The target was a MarR-family transcriptional regulator from Mageeibacillus indolicus, possibly represented here by a single domain. Its binding site was a largely helical surface on which aliphatic and aromatic side chains were interspersed with polar and charged ones. The starting design was a 67-residue minibinder with three helices, the third of which supplied most of its contacts.

Target sequence: MLDRLTDEFQQIGVRINGILDEITKDEPLSRNEVLILFHLYYSGTMSIKEMTTFLHANQGNTSTTCKRLGNLGFVRRVRSATDERSVELHLSEEGRDKCDHLKGKIYGKLEIREDDLDELLHNAQSINAVLARVLDNICQD

Starting binder sequence: SLEKLKKVLPPKELVKLMVDQQEIADDEDDDSEDAKKRKKIARFIAMAAREILYLLPLLDIAFDPNN

In silico complex, binder last:
């Protein structure tokens, strides 16, 4: 059962990557750069370590990618006030504007029906609810 | 809208779940059979949370009446 669920989620990841490849085809940004921008846009500021976990990458590659986004003006890297060894990533105003542009590109390139989006949302909510219950049961000890 | 989406799928809670479970999955100090099972479950939960976070741009479009 768990192996089948893992295979299904891996396949979802492949399809999401395909969508991201299509919307970034004409952009000077890589797939991971777009993922970083959207993650900051929706989830807020975070450390390079947290971003590395999100990308399922290594910290060196994440740091290099975030440095390039900084040079482009989309991301600011700030040493943590509470842990000077940690670097926090902030989305700039230009980065936010870029995310708004990319969202419009997704909508224009992907002729996604409202019914399909509603179904996707319902399924994502169901997955999230199950994960929350599983986590609660595990943590009761 | 973005506010509505965050209420239904809170991104900061998903990030915390993903990070905490990935740390369990990556723990190399415990290789008992029970630990191997917990690591397998944790790896799945971290991956599932990650994939939901990847979907947020698509889901946000569903809530934006101007798109």
């Amino acid at each position: 059962m768990l192996d089948r669920l893992t295979d299904e989620f891996q396949q979802i990841g492949v399809r999401i990557n395909g969508i991201l490849d299509e919307i970034t085809k004409d952009e000077p940004l890589s797939r991971n750069e777009v993922l970083i921008l959207f993650h900051l846009y929706y989830s807020g500021t975070m450390s390079i370590k947290e971003m590395t976990t999100f990308l399922h990458a290594n910290q060196g590659n994440t740091s290099t990618t975030c440095k390039r986004l900084g040079n482009l003006g989309f991301v600011r890297r700030v040493r943590s006030a509470t842990d000077e060894r940690s670097v926090e990533l902030h989305l700039s105003e230009e980065g936010r504007d870029k995310c708004d542009h990319l969202k419009g590109k997704i909508y224009g390139k992907l002729e996604i029906r409202e019914d399909d989006l509603d179904e996707l949302l319902h399924n994502a909510q169901s997955i999230n609810a199950v994960l929350a219950r599983v986590l609660d049961n595990i943590c009761q000890d | 809208s973005l506010e509505k989406l965050k209420k239904v799928l809170p991104p900061k809670e998903l990030v915390k779940l993903m990070v905490d479970q990935q740390e369990i999955a990556d723990d190399e100090d415990d290789d008992s059979e029970d630990a191997k099972k917990r690591k397998k479950i944790a790896r799945f939960i971290a991956m599932a949370a990650r994939e939901i976070l990847y979907l947020l741009p698509l889901l946000d479009i569903a809530f934006d009446p101007n798109n």

All structures and binding outcomes were computed, and none was measured. Mutations always refer to the binder, and each trial was built on and compared with the current lead, the best design up to that point.

Trial 1 introduced E51Y in the third helix, and the modelled interface improved. The glutamate had lain against target F9, and the tyrosine kept that contact while extending to target G13. Because glycine has no side chain, it leaves a patch of helix exposed, and a flat ring probably covered this patch better than a carboxylate. Y51 was carried forward.

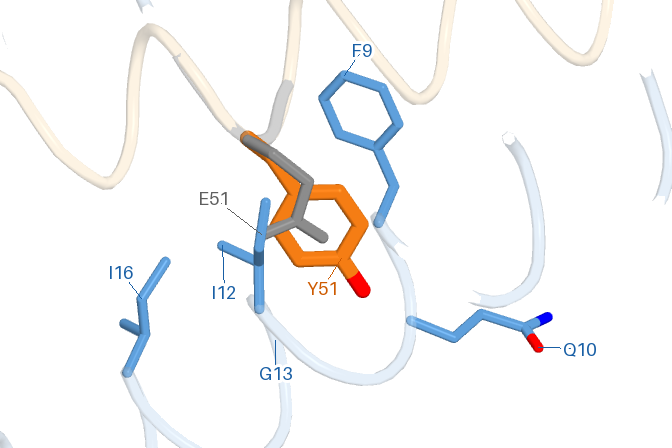
E51Y beside target F9, G13 and I16, with the old side chain in gray, the new one in orange and target residues in blue. The close-ups each come from a single predicted structure, whose polar contacts are dashed; a bond that most other predictions lack is treated as absent in the text.

Trial 2 combined I41L and D60N, both in the third helix, and scored above the current lead. L41 settled against target L2, which the isoleucine had only grazed. N60 stayed against target Y42 but lacked the aspartate's hydrogen bond to it and its salt bridge to target K103. The binder's first helix also exchanged contacts with target Y42 for new ones around A124 and Q125. The gain could not be assigned to either mutation, and both were kept.

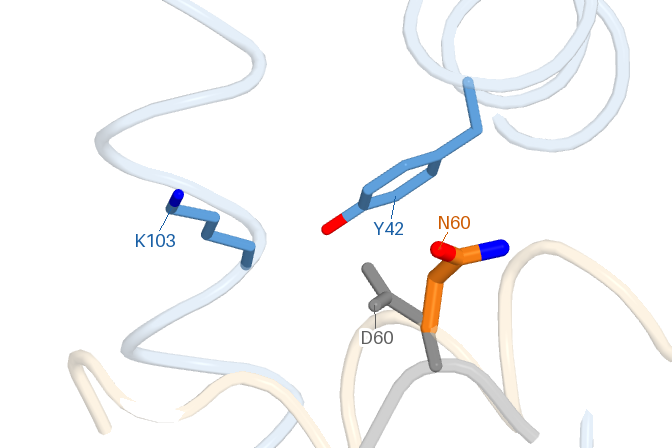
D60N with target Y42 and K103.

In trial 3, A48M and Y54A were together predicted to bind far worse. The methionine extended the third helix's contacts from target F9 to I127 and L131. Binder Y54, however, had nestled among target I16, L35 and F54 and hydrogen-bonded to the backbone of the last, whereas alanine scarcely reached I16. The vacated space was a plausible cause, although A48M may have contributed.

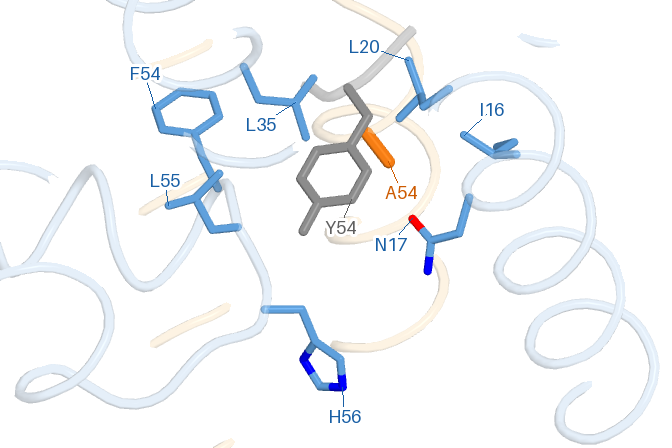
Y54A with target I16, L35, F54 and neighbouring residues.

Trial 4 paired E23R in the second helix with D64E in the C-terminal loop, and the modelled interface deteriorated. E23 had formed a salt bridge with target K49, and arginine put a like charge beside that lysine. D64 had paired with target K103, but the longer glutamate found no stable partner. Either electrostatic loss could have accounted for the result.

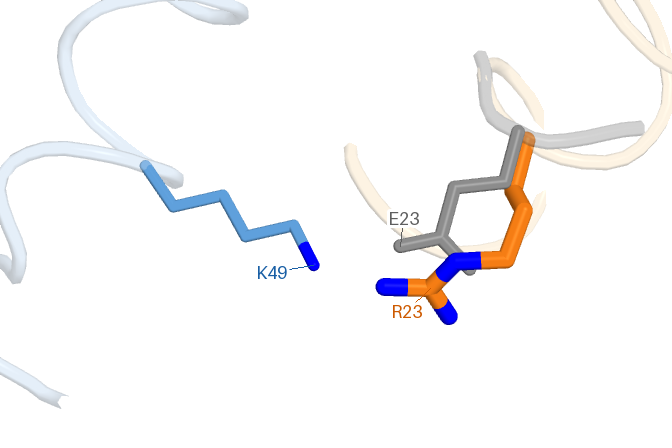
E23R next to target K49.

With I61L in trial 5, the design scored far below the current lead. I61, late in the third helix, had been surrounded by target F38, Y42, K103, I106 and Y107. The leucine variant could not be placed reliably on the target, so its contacts were unknown. Since the two residues are isomers, the result suggested that this pocket was sensitive to side-chain shape as well as hydrophobicity.

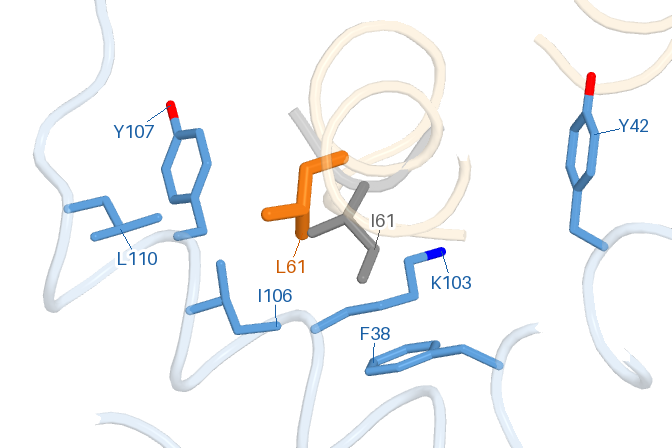
I61L among target F38, Y42, K103, I106, Y107 and L110.

Trial 6 tested L5F in the first helix and left predicted binding essentially unchanged. Like leucine, phenylalanine touched target A124, Q125 and N128 and made a backbone hydrogen bond to N128. This fairly polar surface apparently had room for the ring but offered little in return, and the leucine stayed.

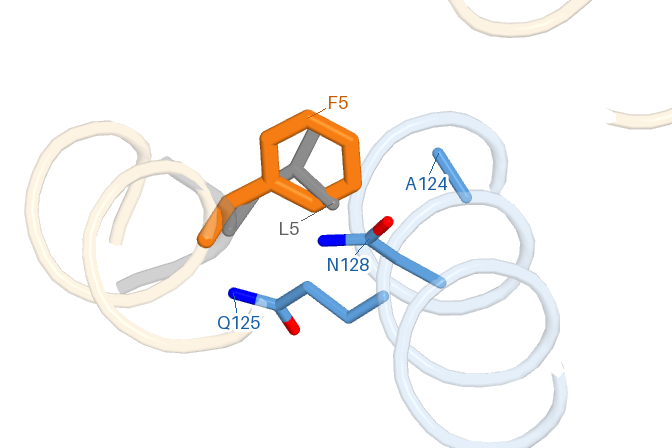
L5F with target A124, Q125 and N128.

N60L, in trial 7, caused the modelled interface to deteriorate sharply. Both side chains lay against target Y42, so the local contact did not explain the drop. Further away, the binder's first helix gave up contacts with target A124 and Q125 and returned to Y42. Position 60 may have suited a small polar residue, as both aspartate and asparagine had been accommodated there.

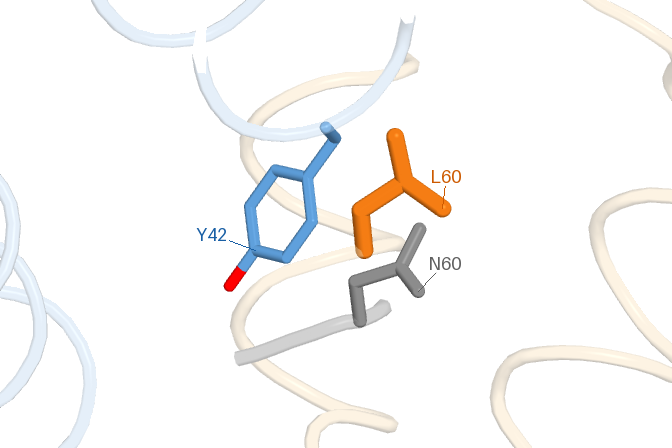
N60L against target Y42.

In trial 8, P57I was predicted to bind better. The proline, within the third helix, had contacted target F38 and Y42, and isoleucine kept F38 while trading Y42 for H39. Replacing a proline restores a backbone NH, so a more regular helix may have helped along with the larger nonpolar side chain. The first helix also changed partners, with binder L2, K4 and L5 meeting target L117, L121 and L120, respectively. I57 joined Y51, L41 and N60 in the current lead.

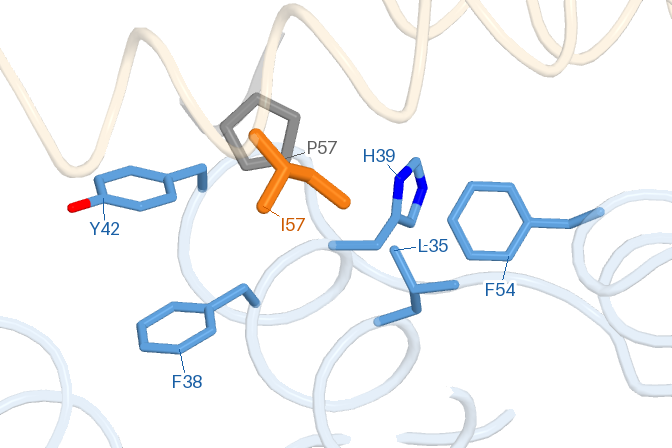
P57I with target L35, F38, H39, Y42 and F54.

Trial 9 made the Y54R mutation, which scored below the current lead. Arginine preserved the tyrosine's contacts with target I16, L35 and F54, including the hydrogen bond to the backbone, and added bonds to target N17 and the L55 backbone. Those additions may not have repaid the cost of placing a charge in a mostly nonpolar pocket. Binder V15, N60 and D64 also lost contacts elsewhere.

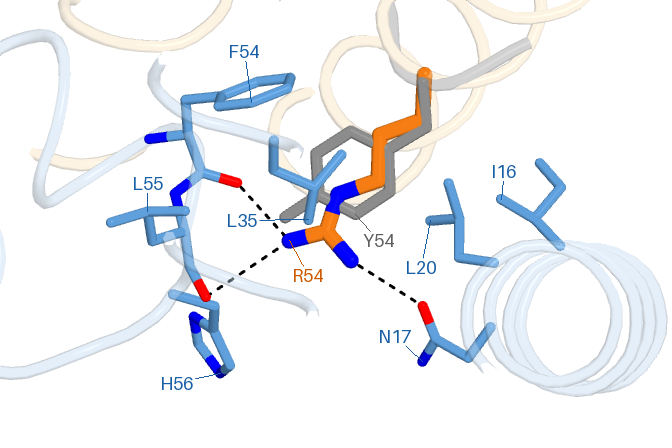
Y54R with target I16, N17, L35, F54 and L55.

Trial 10 combined the reversion Y51E with Y54F and was predicted to bind much worse. Glutamate still touched target G13, but without a ring to cover it. At binder position 54, phenylalanine remained against target I16 and F54 but lost L35 and, lacking a hydroxyl, the hydrogen bond. The reversion undid an earlier gain, so the cost of removing the hydroxyl alone remained uncertain.

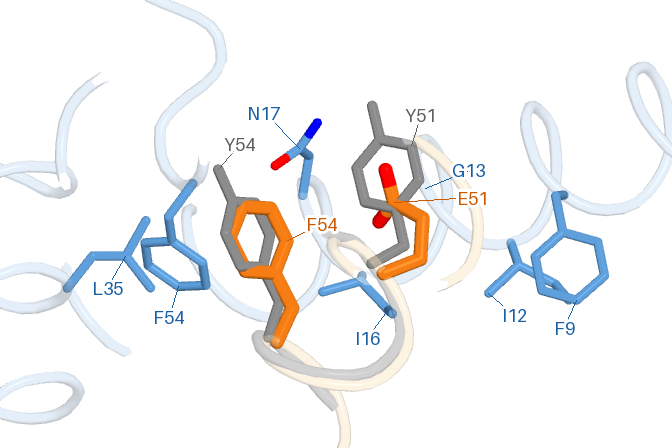
Y54F and Y51E with target F9, G13, I16, L35 and F54.

Q22N and L53A, tested together in trial 11, made the modelled interface deteriorate markedly. In the second helix, Q22 had rested on target T53, which the shorter asparagine hardly reached. In the third, alanine still touched target F54 but offered less surface than leucine. Both mutations probably thinned the binder's cover of these adjacent target residues, and their effects were not separated.

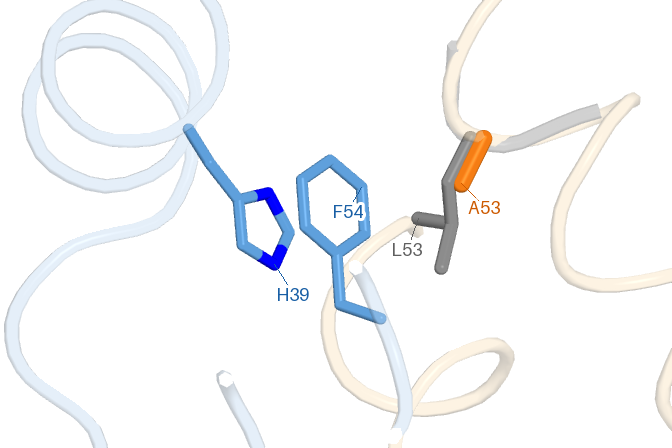
L53A near target H39 and F54.

For Y54V in trial 12, predicted binding was worse. Valine maintained contact with target I16, L35 and F54 and added L20, but could not hydrogen-bond to the target backbone. Taken with the alanine, arginine and phenylalanine variants, this suggested that the pocket preferred a large, uncharged side chain with a polar tip.

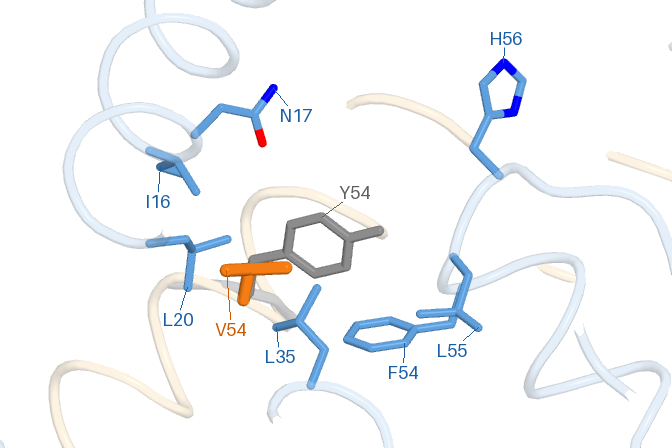
Y54V with target I16, L20, L35 and F54.

Trial 13 brought together M18K and F44L, and the design scored far below the current lead. M18, in the second helix, had covered target T53 and F54, while F44, in the third, had engaged target L2, L5, T6 and F9. No dependable bound arrangement emerged for the variant. A new charge at one nonpolar contact and a missing ring at the other were both credible causes.

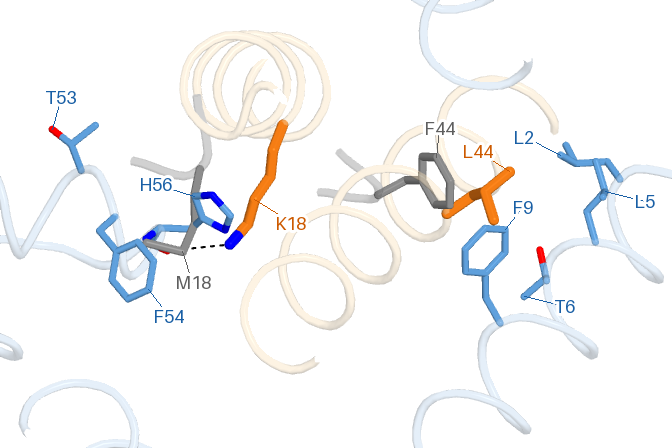
F44L and M18K with target L2, L5, T6, F9, T53 and F54.

With R50L in trial 14, the modelled interface deteriorated. Leucine touched target F54 and H56 from the third helix, just as arginine had, and the only contact lost was a remote one between binder L5 and target L120. The contacts therefore offered no clear explanation, though a long side chain with a polar end may have better suited the histidine and its loop.

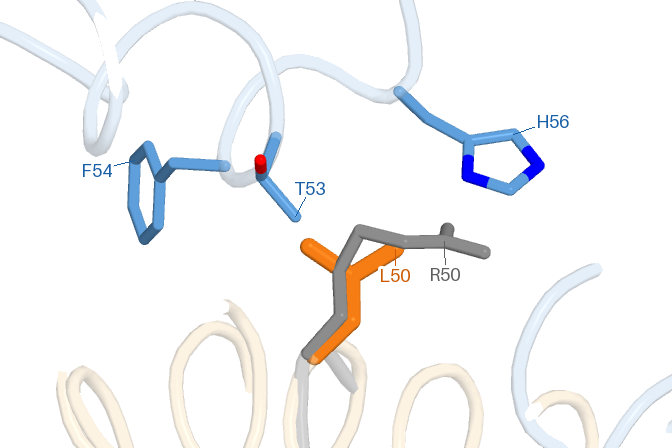
R50L beside target T53, F54 and H56.

Trial 15 placed F63D at the end of the third helix and was predicted to bind worse. The phenylalanine had spread across target I112, R113, E114 and L117, whereas aspartate held no lasting contact, even with the arginine. Several first-helix contacts disappeared too. This stretch of the target seemed to call for a broad nonpolar surface despite its charged residues.

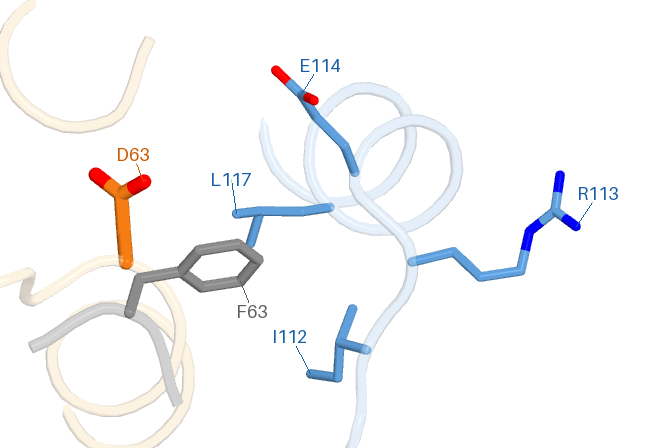
F63D with target I112, R113, E114 and L117.

In trial 16, L5R together with L53F scored well below the current lead, by a large margin. Binder L5 had lain against target L120 and L121, but arginine engaged nothing consistently. F53 kept the leucine's contact with target F54 and added H39. The binder shifted on the target, and its first helix lost further contacts. A charge facing the target leucines or crowding by the new ring could have driven that movement.

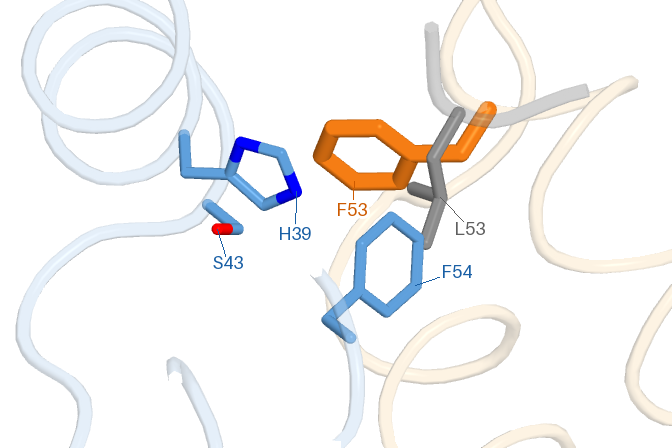
L53F with target H39, S43 and F54.

Trial 17 introduced V19A and D64A, and predicted binding became far worse. V19, in the second helix, had touched target E50, while alanine only brushed T53. D64 had made a hydrogen bond to target Y42 and a salt bridge to K103, and A64 offered just a backbone hydrogen bond to K103. As in trial 4, loss of this salt bridge accompanied a decline, but a second mutation again prevented attribution.

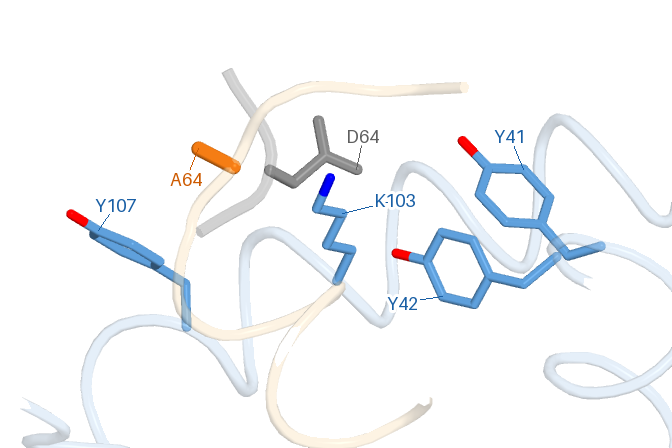
D64A with target Y41, Y42, K103 and Y107.

L58Q, in trial 18, led to a large deterioration of the modelled interface. From the third helix, L58 had bridged target I19 and L110, whereas glutamine made only glancing contact with target I16, I19 and L20. An amide is costly to remove from water, and these aliphatic side chains probably gave it no hydrogen bonds in compensation.

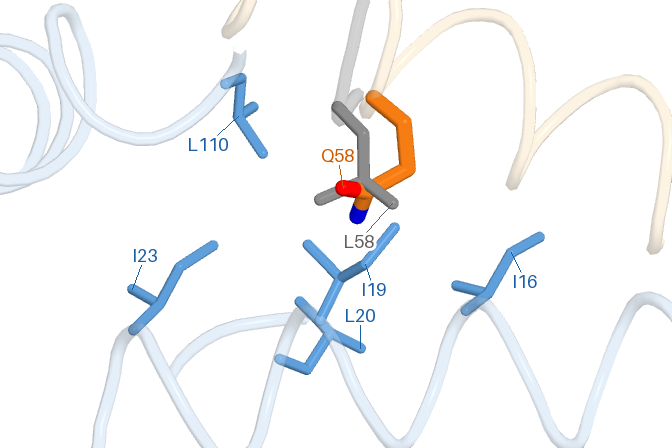
L58Q among target I16, I19, L20, I23 and L110.

In trial 19, L53E was predicted to bind far worse. Glutamate still lay against target F54, so the contact survived while its chemistry changed. A carboxylate beside an aromatic face was presumably a poor substitute for leucine. The smaller alanine and larger phenylalanine had also appeared in much poorer designs, though only alongside other mutations.

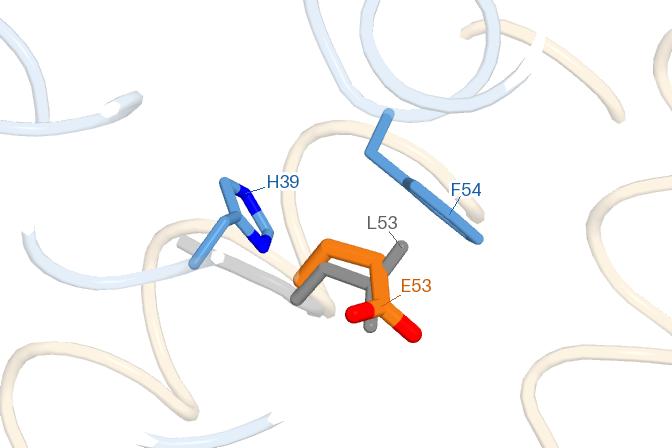
L53E near target H39 and F54.

The best design overall came from trial 8 and carried I41L, E51Y, P57I and D60N. It scored far above the starting design, and its interface was predicted with confidence.

Final binder sequence: SLEKLKKVLPPKELVKLMVDQQEIADDEDDDSEDAKKRKKLARFIAMAARYILYLLILLNIAFDPNN

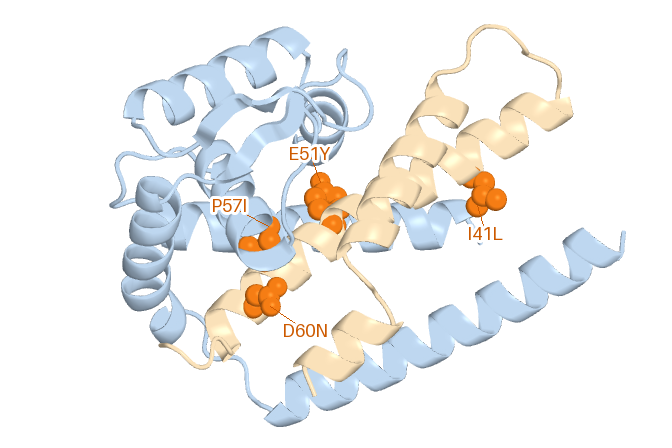
The final complex, with the target in pale blue, the binder in pale orange and side chains that differ from the start as orange spheres.

Against this target, the predictions favored a binder whose third helix presented closely fitting nonpolar side chains. Single mutations supported tyrosine at binder position 51 over target G13, and tyrosine at 54, where it combined contact with target I16 and L35 with a hydrogen bond to the target F54 backbone. They also supported leucine at 53 against target F54, isoleucine at 57 by target F38 and H39, leucine at 58 between target I19 and L110, isoleucine at 61 among target F38, Y42, I106 and Y107, and phenylalanine at 63 near target I112 and L117. Polar residues were preferred to leucine at two positions, arginine at 50 and asparagine at 60.

Paired mutations gave less certain support to binder L41 and F44 on the target's N-terminal helix, M18, V19 and Q22 around target E50 to F54, and the acidic E23 and D64 opposite target K49 and K103. The predictions argued against placing charges or amides on the nonpolar patches, shrinking the aromatic side chains, or assuming that leucine could stand in for isoleucine. Extra hydrogen bonds did not by themselves improve predicted binding when the side chain was otherwise ill suited to its pocket.